# Fitting a minibinder to a RES domain-containing protein

The starting design is a 70-residue minibinder that lays a strand and a helix against its target, a RES domain-containing protein from Acidobacteriota. All structures and binding effects here are predictions, not measurements, and may be mistaken.

Target sequence: MKASQAAIATLPRRAESRTWFRAIQTRHLGTALAVAHTNTVTSRFSGATPNQPGHQILYLAENPMVALLEVQALLGQPTTPGGLVPQPRASWTVLNASVNLQQLVDLTDLAAQAALETSAQELTGDWVGYRLRGPHTTVSQPTGLAPTHELGHELYQAPDLEGFRTLSAKAPYHEALVVFPQKLQPGAVSWFNPLRQRTETLPE

Starting design: QSGWILIFRLIPASEPPDENTVPLDDDYKVRFLLIGNDLSPEERAALAELKAFITERTRARLAAAERARR

Here is the predicted structure of the unmutated complex.
């Protein structure tokens, strides 16, 4: 991967205006678009930790089924003690969000992947294993950061970029949207909360 | 502006039936709660497909668990 400001500057920027989806456990519904804590939580495109905070990040899915696959389904693995035992109080919520971005790059585009010297496999691959690597590994590439962490940092630093489209790791041939909450224009992401009968937005 | 949420939960089959539940096996059913206003025909069709996806995925998980207990 060659995630540089020069390479990113070659990528076409597009508007994005459509519905995207998020799945959460229902107990978290009051915080469905809460992103303040995400600058200290490691994810695929953010290497942030409590000791080394980063940028805020929000993940959305192409459709509701992809959103559910990304959160690993209603039931756990068959051999997991809590996975197949009935959990009557456990419930999931799928919601739709209105997305209106002016500045998006599309990493599902093969030309964009070529410009970044990356691939679908690298964009969707295991990123957790890189976090476990430290200065004590015998591998010549021992960092705490996956290639997608470096890419996410550089994309965040790119001027005016509100987010990017990428491939879903959990749903082959489907898409995810990665949003930078701190870089959004007003009204860029919203959802109508039918329980409260009001629109909630990012930015707030 | 149209908005919806779909809530779903696995519940015991012994709970009273209603129009918002779908049987899964002898032990379990899934309950759906759709909250939303002014859904388009396209949204209604997509939600029906989503409910079917959830139902079938949950049935498959329960069946796999039954086989693993043998």
């Amino acid at each position: 991967m060659k995630a540089s400001q020069a390479a990113i500057a070659t990528l076409p920027r597009r508007a994005e205006s459509r519905t995207w989806f998020r799945a959460i456990q229902t107990r978290h519904l009051g915080t469905a678009l809460a992103v303040a804590h995400t600058n200290t939580v490691t994810s695929r495109f953010s290497g942030a930790t409590p000791n080394q905070p980063g940028h805020q990040i929000l993940y959305l899915a192409e459709n509701p089924m992809v959103a559910l696959l990304e959160v690993q389904a209603l039931l756990g693995q068959p051999t997991t003690p809590g996975g197949l035992v009935p959990q009557p109080r456990a419930s999931w919520t799928v919601l739709n969000a209105s997305v209106n971005l002016q500045q998006l790059v599309d990493l599902t585009d093969l030309a964009a992947q070529a410009a970044l010297e990356t691939s679908a496999q690298e964009l969707t691959g295991d990123w957790v294993g890189y976090r476990l690597r430290g200065p004590h590994t015998t591998v010549s590439q021992p960092t705490g950061l996956a290639p997608t962490h470096e890419l996410g940092h550089e994309l965040y630093q790119a001027p005016d970029l509100e987010g990017f489209r990428t491939l879903s790791a959990k749903a082959p041939y489907h898409e995810a949207l990665v949003v930078f909450p701190q870089k959004l224009q007003p009204g860029a992401v919203s959802w109508f909360n039918p329980l409260r009968q009001r629109t909630e937005t990012l930015p707030e | 502006q149209s908005g919806w949420i779909l809530i779903f939960r696995l519940i015991p089959a012994s709970e009273p039936p209603d129009e918002n539940t779908v049987p899964l096996d002898d032990d379990y059913k899934v309950r759906f709660l759709l909250i939303g206003n002014d859904l388009s025909p396209e949204e209604r069709a997509a939600l029906a497909e989503l409910k079917a996806f959830i139902t079938e995925r949950t049935r498959a998980r329960l069946a796999a668990a039954e086989r693993a207990r043998r």

The binder's first strand runs alongside a target strand, with Leu6 and Phe8 forming backbone hydrogen bonds to the target's Val94 and Trp92. The binder's helix brings Leu50, Phe53 and Ile54 against a nonpolar stretch of target helix comprising Pro64, Met65, Leu68 and Leu69. Each new design is made from, and compared with, the best one so far, called the template.

## The paired strand and its neighbors

The first design changes Phe8 to Pro and Arg57 to Leu. In the template, the Phe8 ring rests against the target's Leu68, Leu74 and Trp92, while Arg57, on the helix, meets target Leu69. The design ranks far worse, and no reliable bound arrangement emerges. Proline lacks the amide hydrogen used in strand pairing, making it the likelier cause, although the two mutations are not separated.

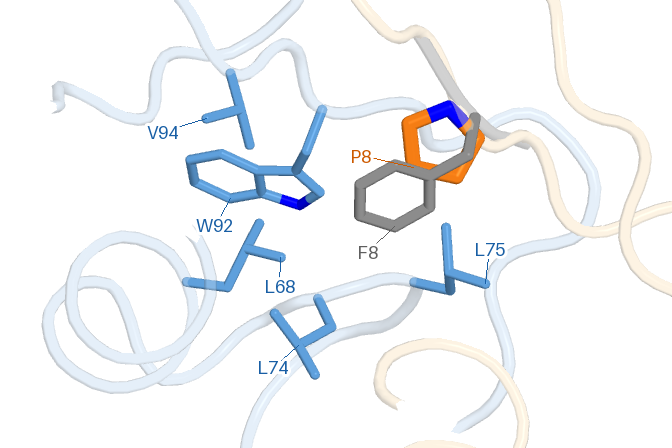
Phe8 to Pro near target Leu68, Leu74 and Trp92, with the old side chain gray, the new one orange and target residues blue. Each close-up shows one of several predicted models, with close polar atoms joined by dashes; the discussion ignores those that don't recur across predictions.

Next come Ile5 to Leu and Tyr28 to Met. Ile5 sits among the target's Thr93, Leu95, Trp191, Pro194 and Leu195, and Tyr28, on the third strand, touches target Pro86. The ranking is essentially unchanged, so the template stays. Leu5 keeps the same neighbors and adds target Leu29, whereas Met28 only grazes target Pro88. Both mutations may be tolerated, or a gain may offset a loss.

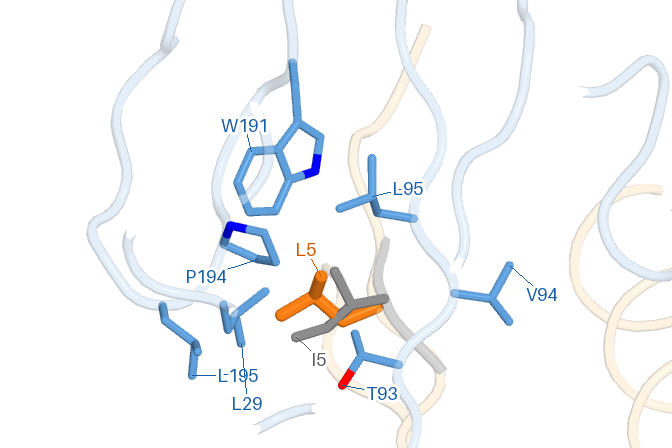
Ile5 to Leu among target Leu29, Thr93, Leu95, Trp191, Pro194 and Leu195.

Ala46 to Leu alters a helix position that has no lasting contact with the target. The mutation is computed to be favorable, and this design becomes the template. Leu46 reaches the target's Phe21 and Pro64, while the binder's Glu49 and Leu50 gain contacts with target Met65 and Val94, respectively. The longer side chain probably buries nonpolar surface that alanine cannot reach.

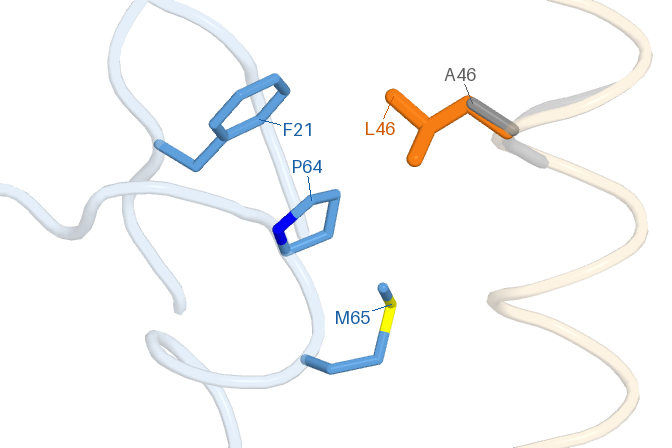
Ala46 to Leu beside target Phe21, Pro64 and Met65.

Back on the strand, Leu6 to Pro is combined with Ile7 to Val. Leu6 pairs with the backbone of target Val94, and Ile7 touches target Thr26 and Thr93. This design ranks far worse. It cannot be placed on the target with any certainty, plausibly because proline again interrupts the strand pairing. The effect of shortening residue 7 remains unknown.

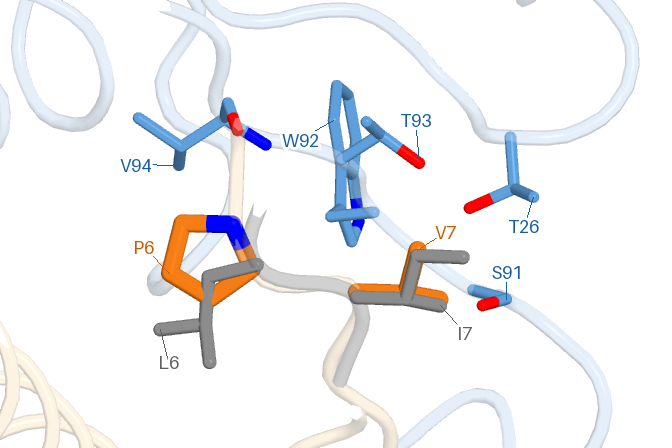
Leu6 to Pro and Ile7 to Val, overlaid on the template's pose near target Thr26, Thr93 and Val94.

## Along the helix

Gln1 to Ser and Arg61 to Thr are made together. Gln1 brushes target Phe192, while Arg61 lies against target Leu75 and Leu84 and hydrogen bonds to the Leu75 backbone. The result ranks better, and both mutations are carried forward. Ser1 has no persistent contact, but Thr61 still touches Leu75 and now bonds to the backbone of target Leu74. A short polar side chain may make such a bond at less cost in flexibility, though neither mutation is tested alone.

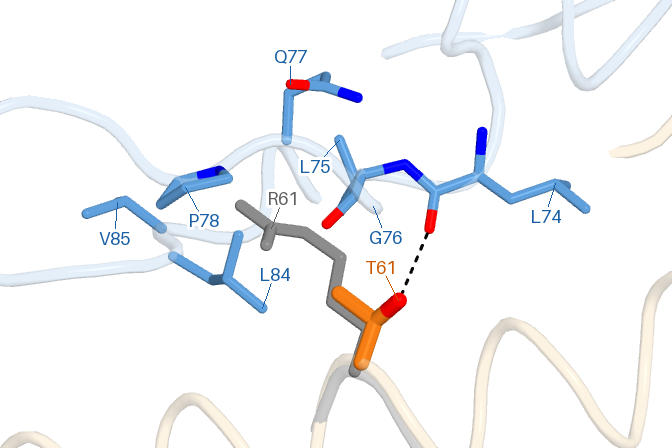
Arg61 to Thr beside target Leu74, Leu75 and Leu84.

The following design changes Leu46 to Asn and Leu50 to Arg. Between them, these leucines cover the target's Phe21, Pro64, Met65 and Val94. The pair is computed to be strongly unfavorable. Asn46 loses its hold on the target, and Arg50 keeps Pro64 while hydrogen bonding to target Asn96. The binder's Trp4 also comes away from Phe21, Pro64 and Val94. Polar groups seem to break up a hydrophobic cluster shared by helix and strand.

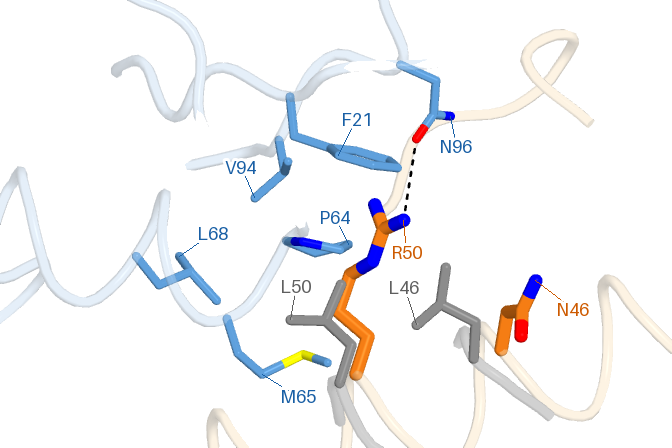
Leu46 to Asn and Leu50 to Arg near target Phe21, Pro64, Met65, Val94 and Asn96.

## Between strand and helix

Phe8 to Val is paired with Leu46 to Tyr. Phe8 contacts target Leu68, Leu74 and Trp92, and Leu46 covers target Phe21 and Pro64. The design ranks far worse than the template. Val8 preserves the backbone pairing, but its side chain reaches only Leu74, while Tyr46 trades Phe21 for target Met65. A salt bridge appears between binder Glu15 and target Arg89, yet apparently cannot make up for poorer packing at one or both mutated sites.

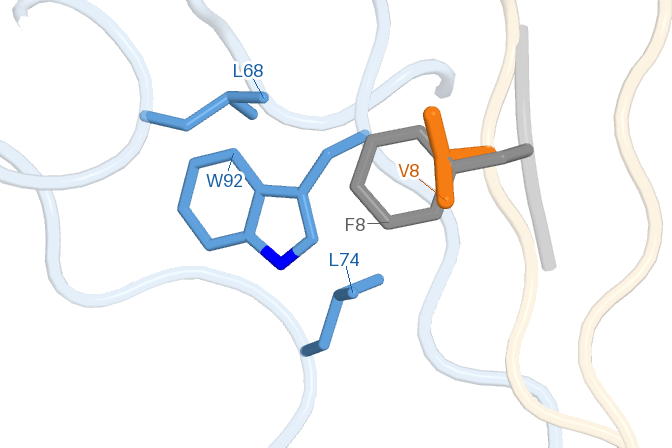
Phe8 to Val with target Leu68, Leu74 and Trp92.

Another design carries Gly3 to Ser and Phe8 to Ile. Gly3 only skims target Asn96, and Phe8 has the contacts just described. The combination ranks worse. Ser3 remains peripheral, and Ile8 holds target Leu68 and Trp92 but misses Leu74. The binder's Ile5, Ile7 and Leu50 also shed contacts. A branched aliphatic side chain may fill this site less well than a ring, though the loss of glycine could contribute.

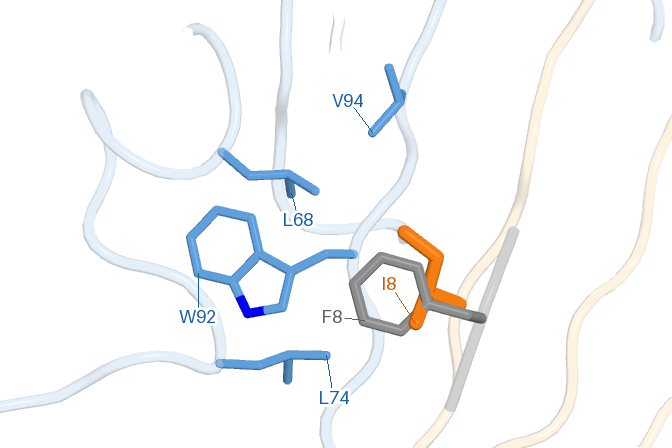
Phe8 to Ile with target Leu68, Leu74, Trp92 and Val94.

Leu50 to Arg now accompanies Ala65 to Val. Leu50 nestles against target Pro64, Met65 and Val94, whereas Ala65 lightly touches target Leu84 and Pro86. These mutations are computed to be highly unfavorable, and the binder has no dependable docked position. Both designs containing Arg50 fare badly, which suggests that a charge is costly in this nonpolar patch, although each has a second mutation.

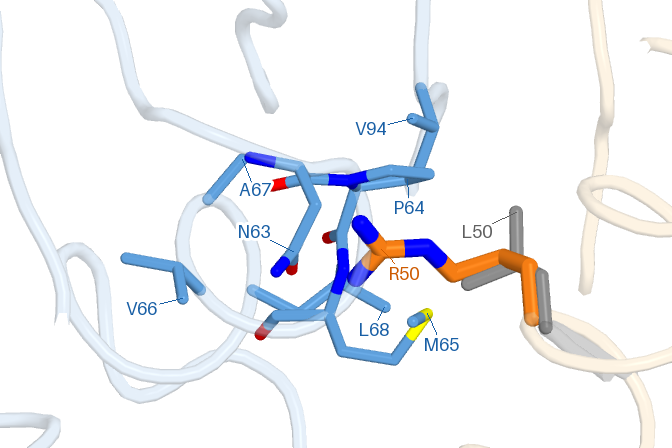
Leu50 to Arg, overlaid on the template's pose near target Pro64, Met65 and Val94.

Trp4 to Ile and Phe8 to Tyr alter both aromatic residues of the first strand. Trp4 spans target Phe21, Pro64, Val94 and Asn96, and Phe8 meets target Leu68, Leu74 and Trp92. This design ranks worse. Ile4 hydrogen bonds to Asn96 through backbone atoms but supplies none of the indole's packing, while Tyr8 keeps Leu68 and Trp92 and loses Leu74. Removing the broad tryptophan surface is the more plausible cause.

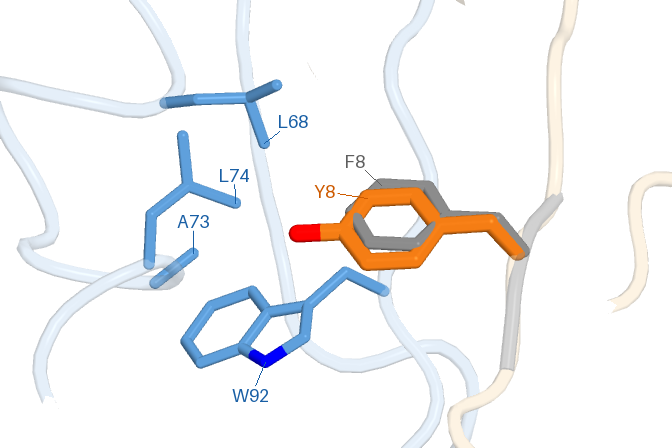
Phe8 to Tyr near target Leu68, Ala73, Leu74 and Trp92.

## Around the target's loops and the rim

Thr55 to Val changes a helix residue with no regular target contact. The ranking holds about level, and the template is retained. Val55 is equally uninvolved, so exchanging a hydroxyl for a methyl group here probably matters little to the interface.

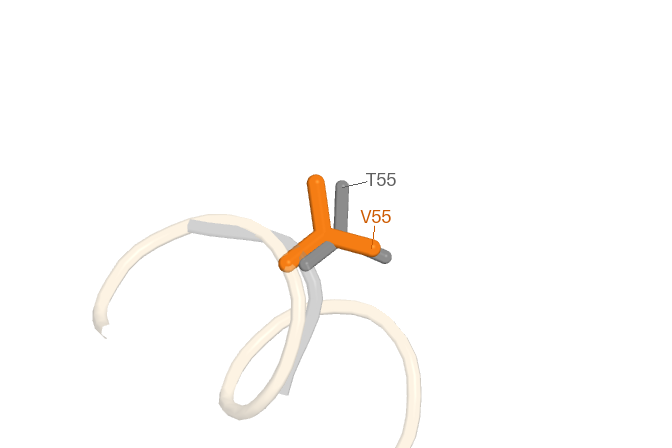
Thr55 to Val, with no target residue near enough to be drawn.

Ser2 to Arg and Arg9 to Glu come next. Ser2 makes glancing contact with target Phe192, and Arg9 leans on target Ser91. The design ranks better and becomes the template. Arg2 now lies against Phe192, while Glu9 keeps Ser91 and forms a salt bridge with target Arg89. Nearby, binder Phe8 shifts from target Leu74 to Leu75, and binder Leu10 gains target Leu75 and Gln87. Opposite charges at Arg89 and an arginine against an aromatic ring could both help, and their shares cannot be separated here.

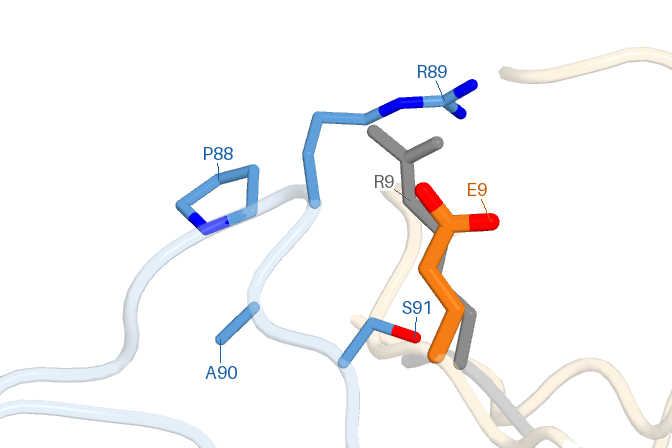
Arg9 to Glu beside target Pro88, Arg89, Ala90 and Ser91.

On this template, Ile7 to Leu is combined with Arg57 to Glu. Ile7 touches target Thr93, while Arg57 rests on target Leu69 and hydrogen bonds to the backbone of target Ala73. Together they are computed to be unfavorable. Leu7 keeps Thr93 and adds target Thr26, but Glu57 makes no stable contact, and binder Leu10 loses target Gln87. Either the lost arginine contacts or leucine's weaker preference for strands might be responsible.

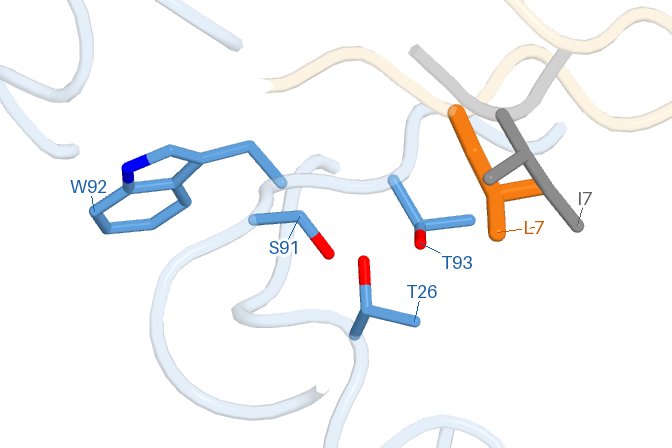
Ile7 to Leu near target Thr26, Ser91, Trp92 and Thr93.

A related design joins Phe8 to Tyr with Arg57 to Glu. Phe8 now sits against target Leu68, Leu75 and Trp92, and Arg57 engages target Leu69 and Ala73. There is no appreciable change in rank, and the template stands. Tyr8 reproduces the phenylalanine's contacts, while Glu57 again disengages. Unless tyrosine compensates for that loss, Arg57 looks dispensable, which points to Leu7 as the liability in the preceding design. The result also supports blaming Ile4 in the earlier Tyr8 design, though that template differs.

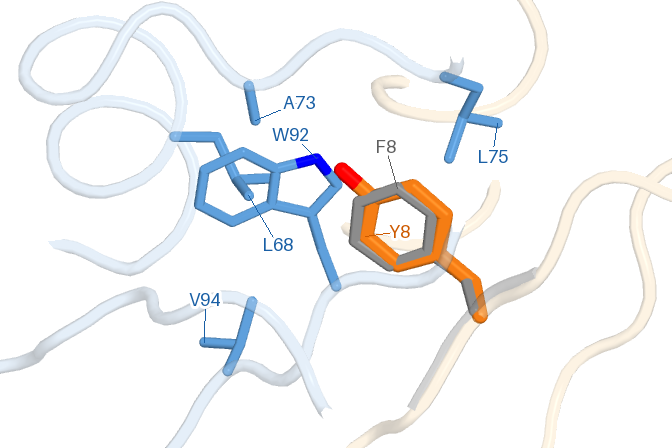
Phe8 to Tyr among target Leu68, Ala73, Leu75, Trp92 and Val94.

Thr61 to His is made alone, at a position that now only brushes target Leu74 and Leu84. It ranks worse. His61 settles against target Leu75, while binder Phe8 moves from Leu75 back to Leu74. The binder's Leu10 and Pro12 lose target Gln87 and Pro88, respectively. The bulkier ring appears to gain its own contact at the expense of the strand's fit along the target's loops.

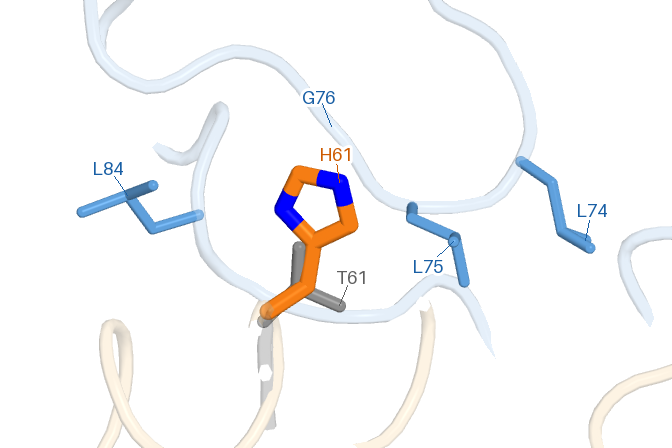
Thr61 to His beside target Leu74, Leu75, Gly76 and Leu84.

Arg2 to His and Glu15 to Thr alter two loop residues. Arg2 lies on target Phe192, and Glu15 forms a salt bridge with target Arg89. The pair is computed to be unfavorable. Neither replacement maintains a target contact, and binder Glu9 no longer fits closely against Arg89. Shorter side chains and the missing negative charge probably loosen these outer contacts, in unknown proportions.

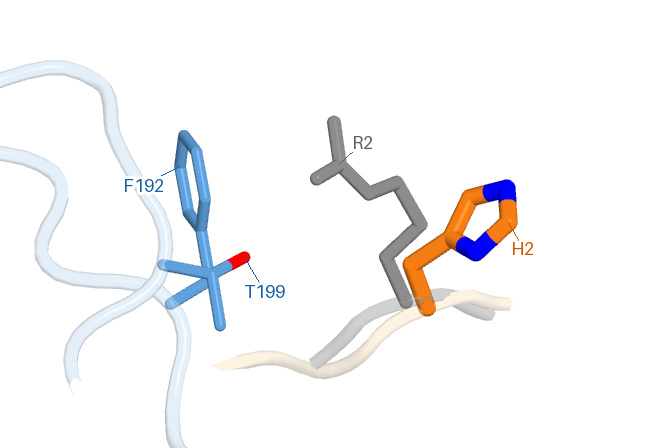
Arg2 to His near target Phe192 and Thr199.

## The whole interface

The best design overall is the one that introduces Arg2 and Glu9, and it also carries Gln1 to Ser, Ala46 to Leu and Arg61 to Thr. It ranks far better than the start, and its interface is predicted with confidence.

Final design: SRGWILIFELIPASEPPDENTVPLDDDYKVRFLLIGNDLSPEERALLAELKAFITERTRATLAAAERARR

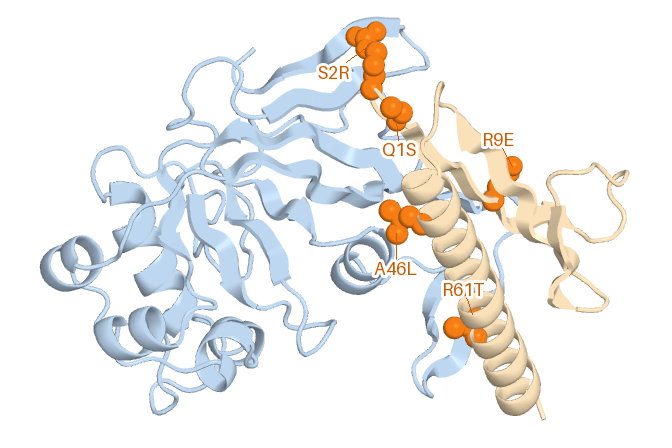
The final complex, with the target pale blue, the binder pale orange and side chains that differ from the start shown as orange spheres.

The predictions favor a binder whose strand pairs without interruption along the target's Trp92 and Val94. On that strand they favor tryptophan at position 4, an aliphatic residue at 5, probably isoleucine at 7, and an aromatic ring at 8. On the helix, leucines at 46 and 50 cover the target's Phe21, Pro64, Met65 and Val94, with Leu46 the only gain shown in isolation. Binder Phe53 and Ile54 extend this nonpolar face but are untested.

At the rim, the favored design places acidic residues at 9 and 15 near target Arg89, arginine at 2 against target Phe192, and a small polar residue at 61, although most of this evidence comes from paired mutations. The predictions argue against proline in the paired strand, smaller aliphatic replacements for the rings at 4 and 8, polar or charged groups at 46 and 50, and histidine at 61.